# Side-chain replacements in a minibinder against photoactive yellow protein

The target is a photoactive yellow protein from Bacteroidota, a member of a family of bacterial blue-light sensors. The sequence used may represent one domain of the protein.

Target sequence: MAKTLNFSEQDAFRVLDDAPEVVLDQADFGIIKMTRKGEVMHYNPYESALAGIAPQDALGKNFFTQIAPCTNNFMVAARFMQEEEPVDETIPYVFTYKMTPTKVTLRLLAPRGEDHVYLLVKKE

Starting binder, 67 residues: GITEKEAFEAMGDLMLKSALKFEKKYPEKFEKKGVTKEDLKKIRKTSKTLSDLQEEYNKVFNKVMFN

The site combines a loop running from N72 to M75, adjacent helical residues including A77, A78 and M81, and strands bearing I91 to V94 and K103. The binder meets it mainly through helices 1 and 4. Every residue named below with a number above 67 belongs to the target, and the others to the binder. All structures and binding outcomes here are computed, not measured.

## L14F and Q54V

Binder L14, in helix 1, lies against target M75, while Q54, in helix 4, touches C70. Of the starting design and the variant with both replacements, the better predicted binder is the starting design. Both new side chains keep those partners, but binder I2 loses its backbone hydrogen bond with P101. This comparison cannot apportion the cost between the replacements.

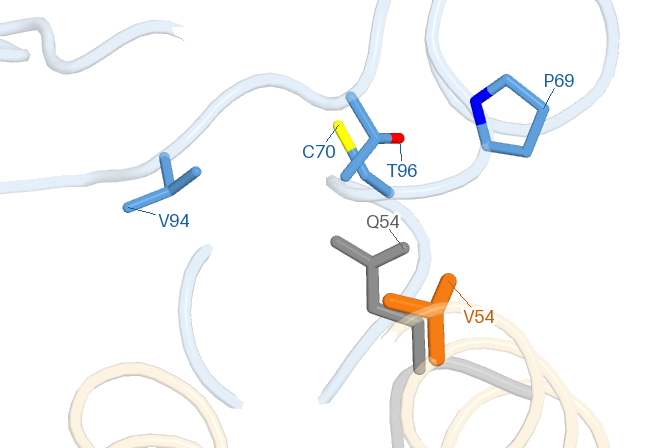
Q54V near target P69, C70, V94 and T96, with the old side chain gray, the new one orange and target residues blue. Each close-up shows one of several predicted models, with close polar atoms joined by dashes; only those that persist from model to model count as bonds in the text.

## I2M and A19M

I2, in the binder's opening loop, contacts V94, P101 and K103, and A19 in helix 1 touches F74. With methionine at both positions, the binder is predicted to fall far short of the starting design. These contacts persist, but the backbone bond to P101 disappears, and binder S18 and V60 leave F74. The larger residue at position 19 may crowd that ring, although neither replacement is tested alone.

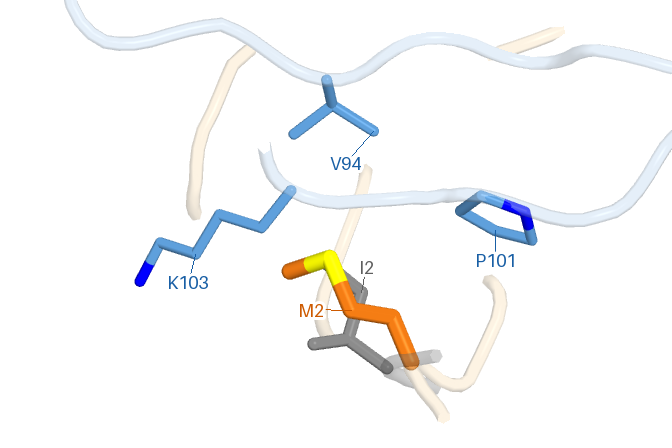
I2M beside target V94, P101 and K103.

## G1N and F61Y

The binder's terminal G1 grazes T100 and P101, whereas F61 in helix 4 sits among N72, N73, F74, A77 and A78. The variant's affinity is estimated to be close to that of the starting design, which is retained. Tyrosine preserves the aromatic ring and its partners, and N1 only brushes P101, consistent with little net change.

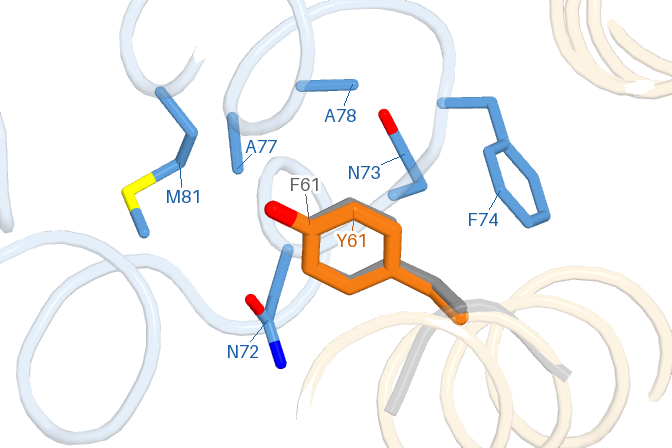
F61Y among target N72, N73, F74, A77, A78 and M81.

## L14F alone

This variant changes only L14, the leucine resting on target M75. Between it and the starting design, the prediction favors the starting design. F14 still reaches M75, but binder I2 and N58 lose hydrogen bonds to the target backbone. A rigid, bulkier ring plausibly shifts the binder, and L14F could by itself account for the earlier decline with Q54V.

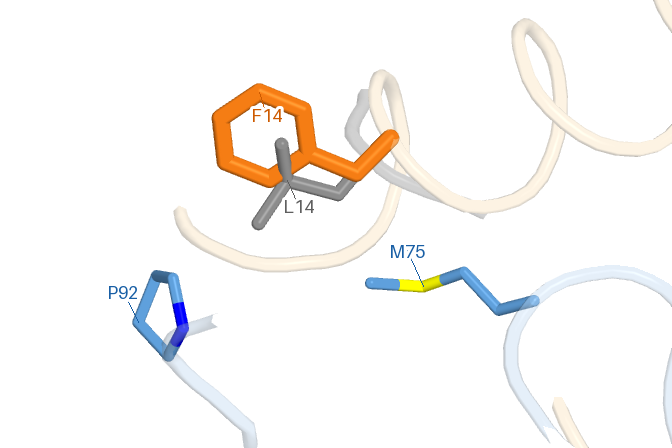
L14F beside target M75 and P92.

## L50P and Y57F

Both replacements fall in binder helix 4, where L50 contacts V94 and Y57 lightly touches F74. The variant is predicted to outperform the starting design, and both replacements are carried forward.

P50 and F57 keep much the same contacts. Elsewhere, binder I2 exchanges its backbone bond to P101 for one to K103, A7 meets K103, and L14 reaches I91. Proline restricts the backbone and phenylalanine lacks tyrosine's hydroxyl, so either might subtly reseat the binder, but their contributions are not separated.

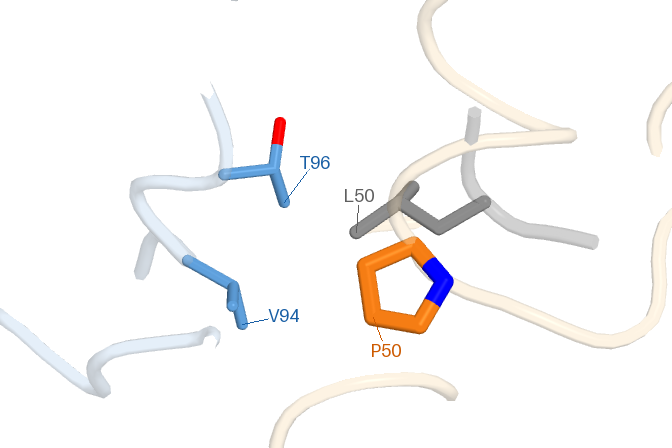
L50P near target V94 and T96.

## F61Y alone

F61Y now returns on the new background, at the ring that contacts target N72, N73, F74, A77 and A78. Its estimated affinity is higher than that of the best design so far, and Y61 is kept.

The partners are unchanged, so contacts do not explain the gain, though a hydroxyl may suit the neighboring asparagines. The earlier neutral result could reflect either the different background or the accompanying G1N.

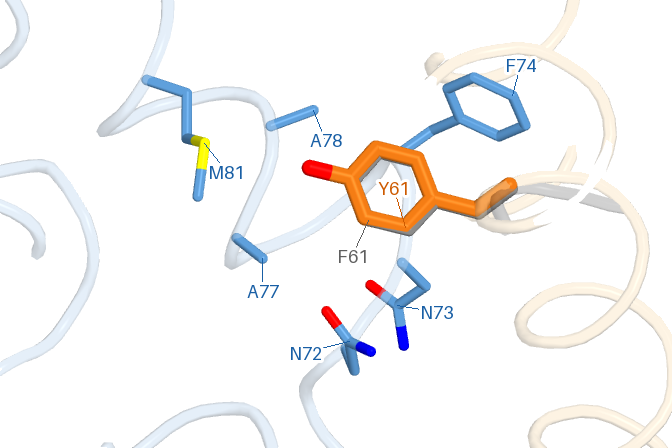
F61Y with target N72, N73, F74, A77, A78 and M81.

## M65D and F66Q

Near the end of binder helix 4, M65 lies against F74 and F66 against M81. Of this variant and the best design so far, the latter is predicted to bind far better. Neither D65 nor Q66 holds a steady target contact. Charged and polar groups are costly to withdraw from water, which probably makes them poor partners for this hydrophobic patch.

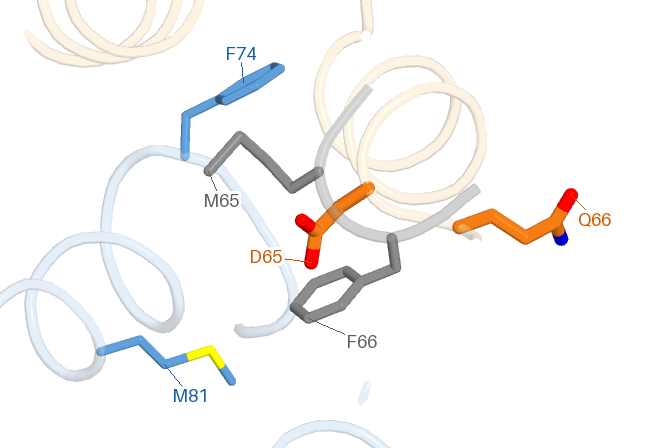
M65D and F66Q near target F74 and M81.

## L14P and F66L

Binder L14 now spans M75, I91 and P92, while F66 covers M81. In the model, the variant performs far worse than the best design so far. P14 retains only M75, and L66 merely skims N72 and M81. Both side chains lose reach, and proline may also distort helix 1 because it cannot donate a backbone hydrogen bond.

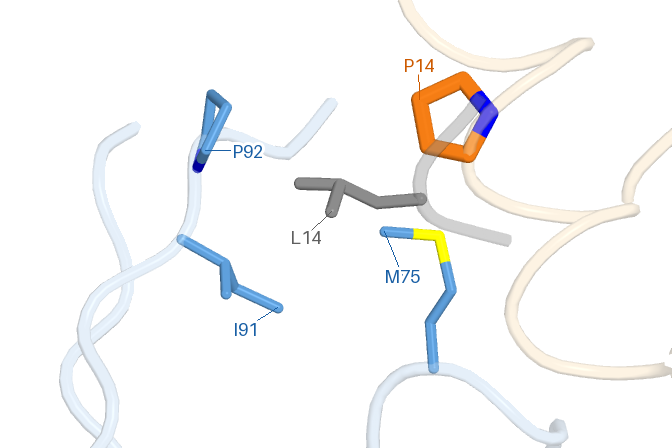
L14P beside target M75, I91 and P92.

## M15Q

M15, in binder helix 1, bridges the target's loop residues N73 and M75 and its strand residue Y93. Affinity with glutamine here is estimated to be far below that of the best design so far. Q15 keeps the loop contacts but loses Y93. Since the two side chains are similar in length, methionine's nonpolar character is probably what matters.

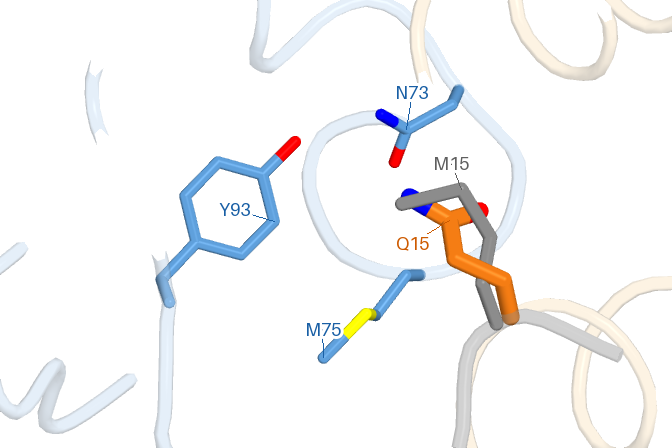
M15Q among target N73, M75 and Y93.

## T3S

T3, in the binder's opening loop, makes only glancing contact with K103. Neither this variant nor the best design so far emerges as the better predicted binder, and threonine stays. Serine touches K103 just as lightly, suggesting that threonine's methyl group contributes little.

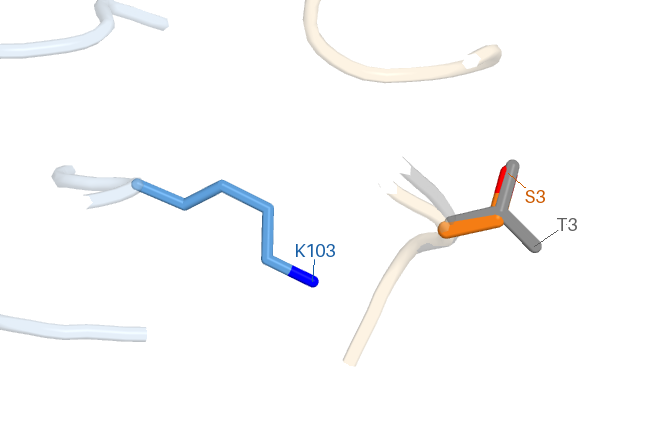
T3S beside target K103.

## F22L

Binder F22, in helix 1, rests against F74 and A78. The leucine variant is expected to underperform the best design so far by a wide margin. L22 keeps F74 but misses A78, while binder M15 loses Y93 and M65 loses F74. The aromatic ring apparently fills a space that leucine cannot, and may help position other contacts.

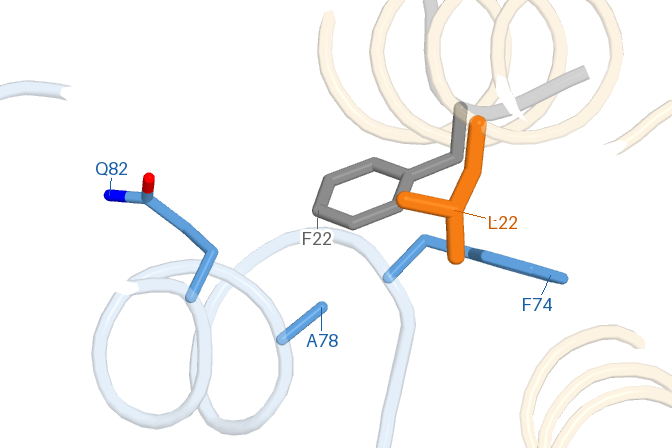
F22L near target F74, A78 and Q82.

## A10L and N58S

A10 in binder helix 1 touches P92. N58 in helix 4 lies against N72 and hydrogen-bonds to N73 and the P69 backbone. The variant's computed affinity is similar to that of the best design so far, and neither replacement is adopted. L10 adds contact with K103, and S58 bonds to N72, including its backbone. One polar arrangement may substitute for another, or the replacements may offset each other.

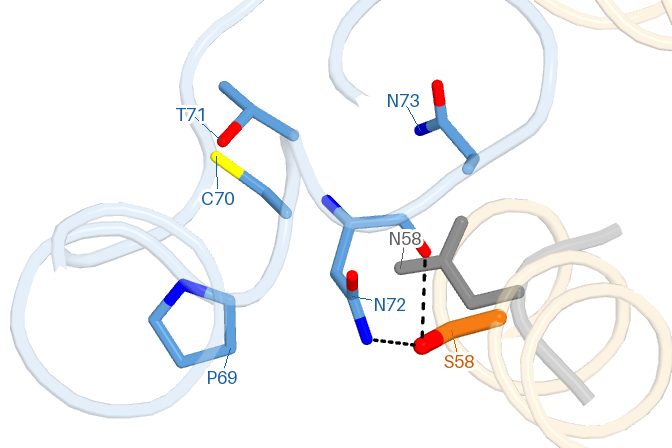
N58S beside target P69, C70, T71, N72 and N73.

## L14P alone

Proline again replaces the binder leucine that contacts M75, I91 and P92, this time with F66 intact. The best design so far is the better predicted binder of the two. P14 loses I91 and P92, supporting the inference that leucine's reach and helical preference suit this position. The decline is smaller than with F66L included, which suggests that F66 also contributes.

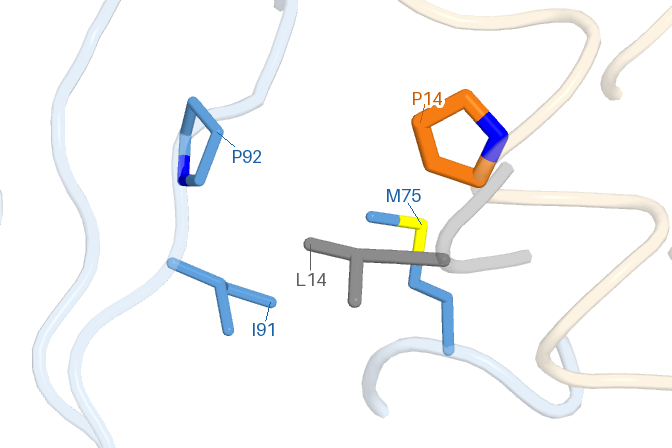
L14P with target M75, I91 and P92.

## G1N and E56G

Neither the binder's terminal G1 nor E56 in helix 4 has a stable target contact at this stage. With both replaced, the binder is predicted to do much worse than the best design so far. N1 touches T100 and hydrogen-bonds to T102, G56 remains out of contact, and binder I2, E4 and A7 lose interactions with K103. Glycine may destabilize helix 4, or N1 may draw the terminus out of place.

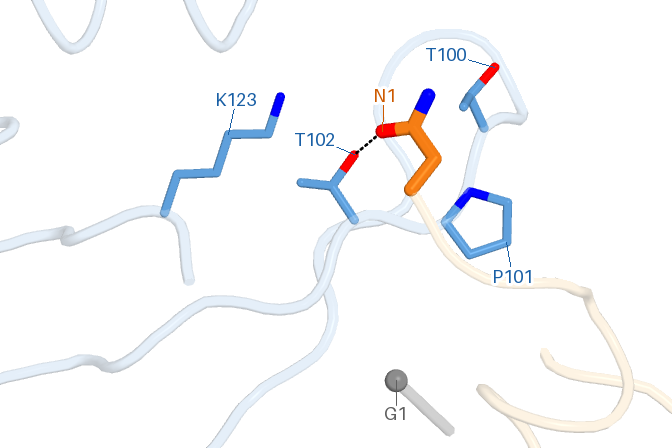
G1N near target T100, P101, T102 and K123, with the old binder superimposed on the new pose.

## V60A

V60, in binder helix 4, is one of the side chains surrounding target F74. The alanine variant's affinity is estimated to be lower than that of the best design so far. A60 scarcely reaches the ring, and although binder V64 gains contact with it, F66 loses M81. The smaller side chain probably loosens the enclosure.

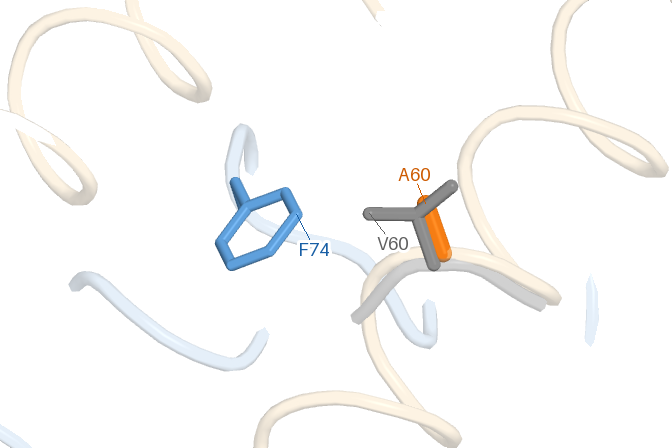
V60A beside target F74.

## A10L and M15Q

In binder helix 1, A10 contacts P92, and M15 contacts N73, M75 and Y93. Compared with this variant, the best design so far is by far the better predicted binder. L10 only grazes V94 and K103, and Q15 again loses Y93. Because M15Q alone causes a large decline, it is the likely cause here, and A10L does not rescue it.

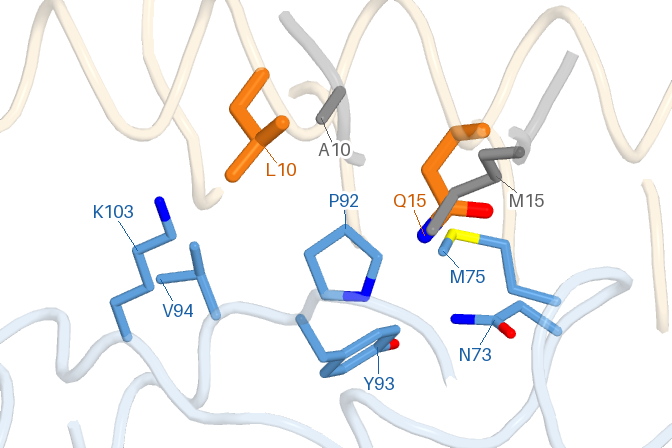
M15Q and A10L among target N73, M75, P92, Y93, V94 and K103.

## The final design

The best design overall carries L50P, Y57F and F61Y. It is predicted to bind far better than the starting design, and its interface is modelled with confidence.

Final sequence: GITEKEAFEAMGDLMLKSALKFEKKYPEKFEKKGVTKEDLKKIRKTSKTPSDLQEEFNKVYNKVMFN

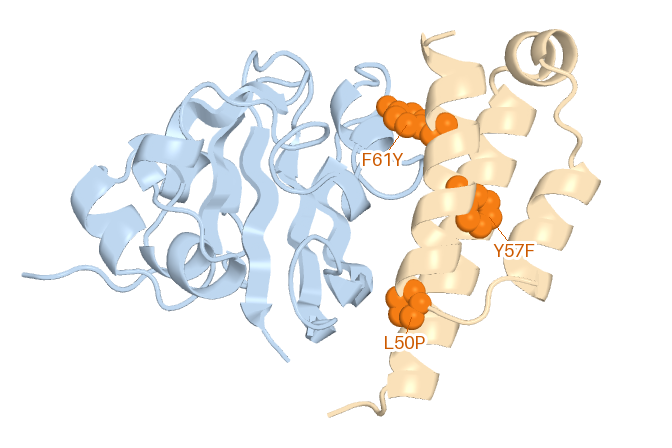
The final complex, with the target pale blue, the binder pale orange and side chains that differ from the start as orange spheres.

## What the target asks of a binder

The predictions favor a close-fitting hydrophobic surface around target F74 and M75. Binder A19, F22, F30, V60, Y61 and M65 surround F74, while M11, L14 and M15 connect M75 to the neighboring strand. Among the residues compared, the preferences are leucine at 14, methionine at 15, phenylalanine at 22, valine at 60 and probably phenylalanine at 66, against M81. Tyrosine at 61 is favored in the presence of P50 and F57, which are supported only as a pair.

Polar contacts border this core: binder Q54 and N58 supply hydrogen bonds, and E4 and K25 form salt bridges with target K103 and E84, respectively, though none is tested in isolation. The predictions disfavor shortening the core side chains or replacing them with small charged or amide groups, and placing either phenylalanine or proline at 14. Extra bulk at 19 and glycine at 56 also warrant caution, although that evidence comes only from paired replacements.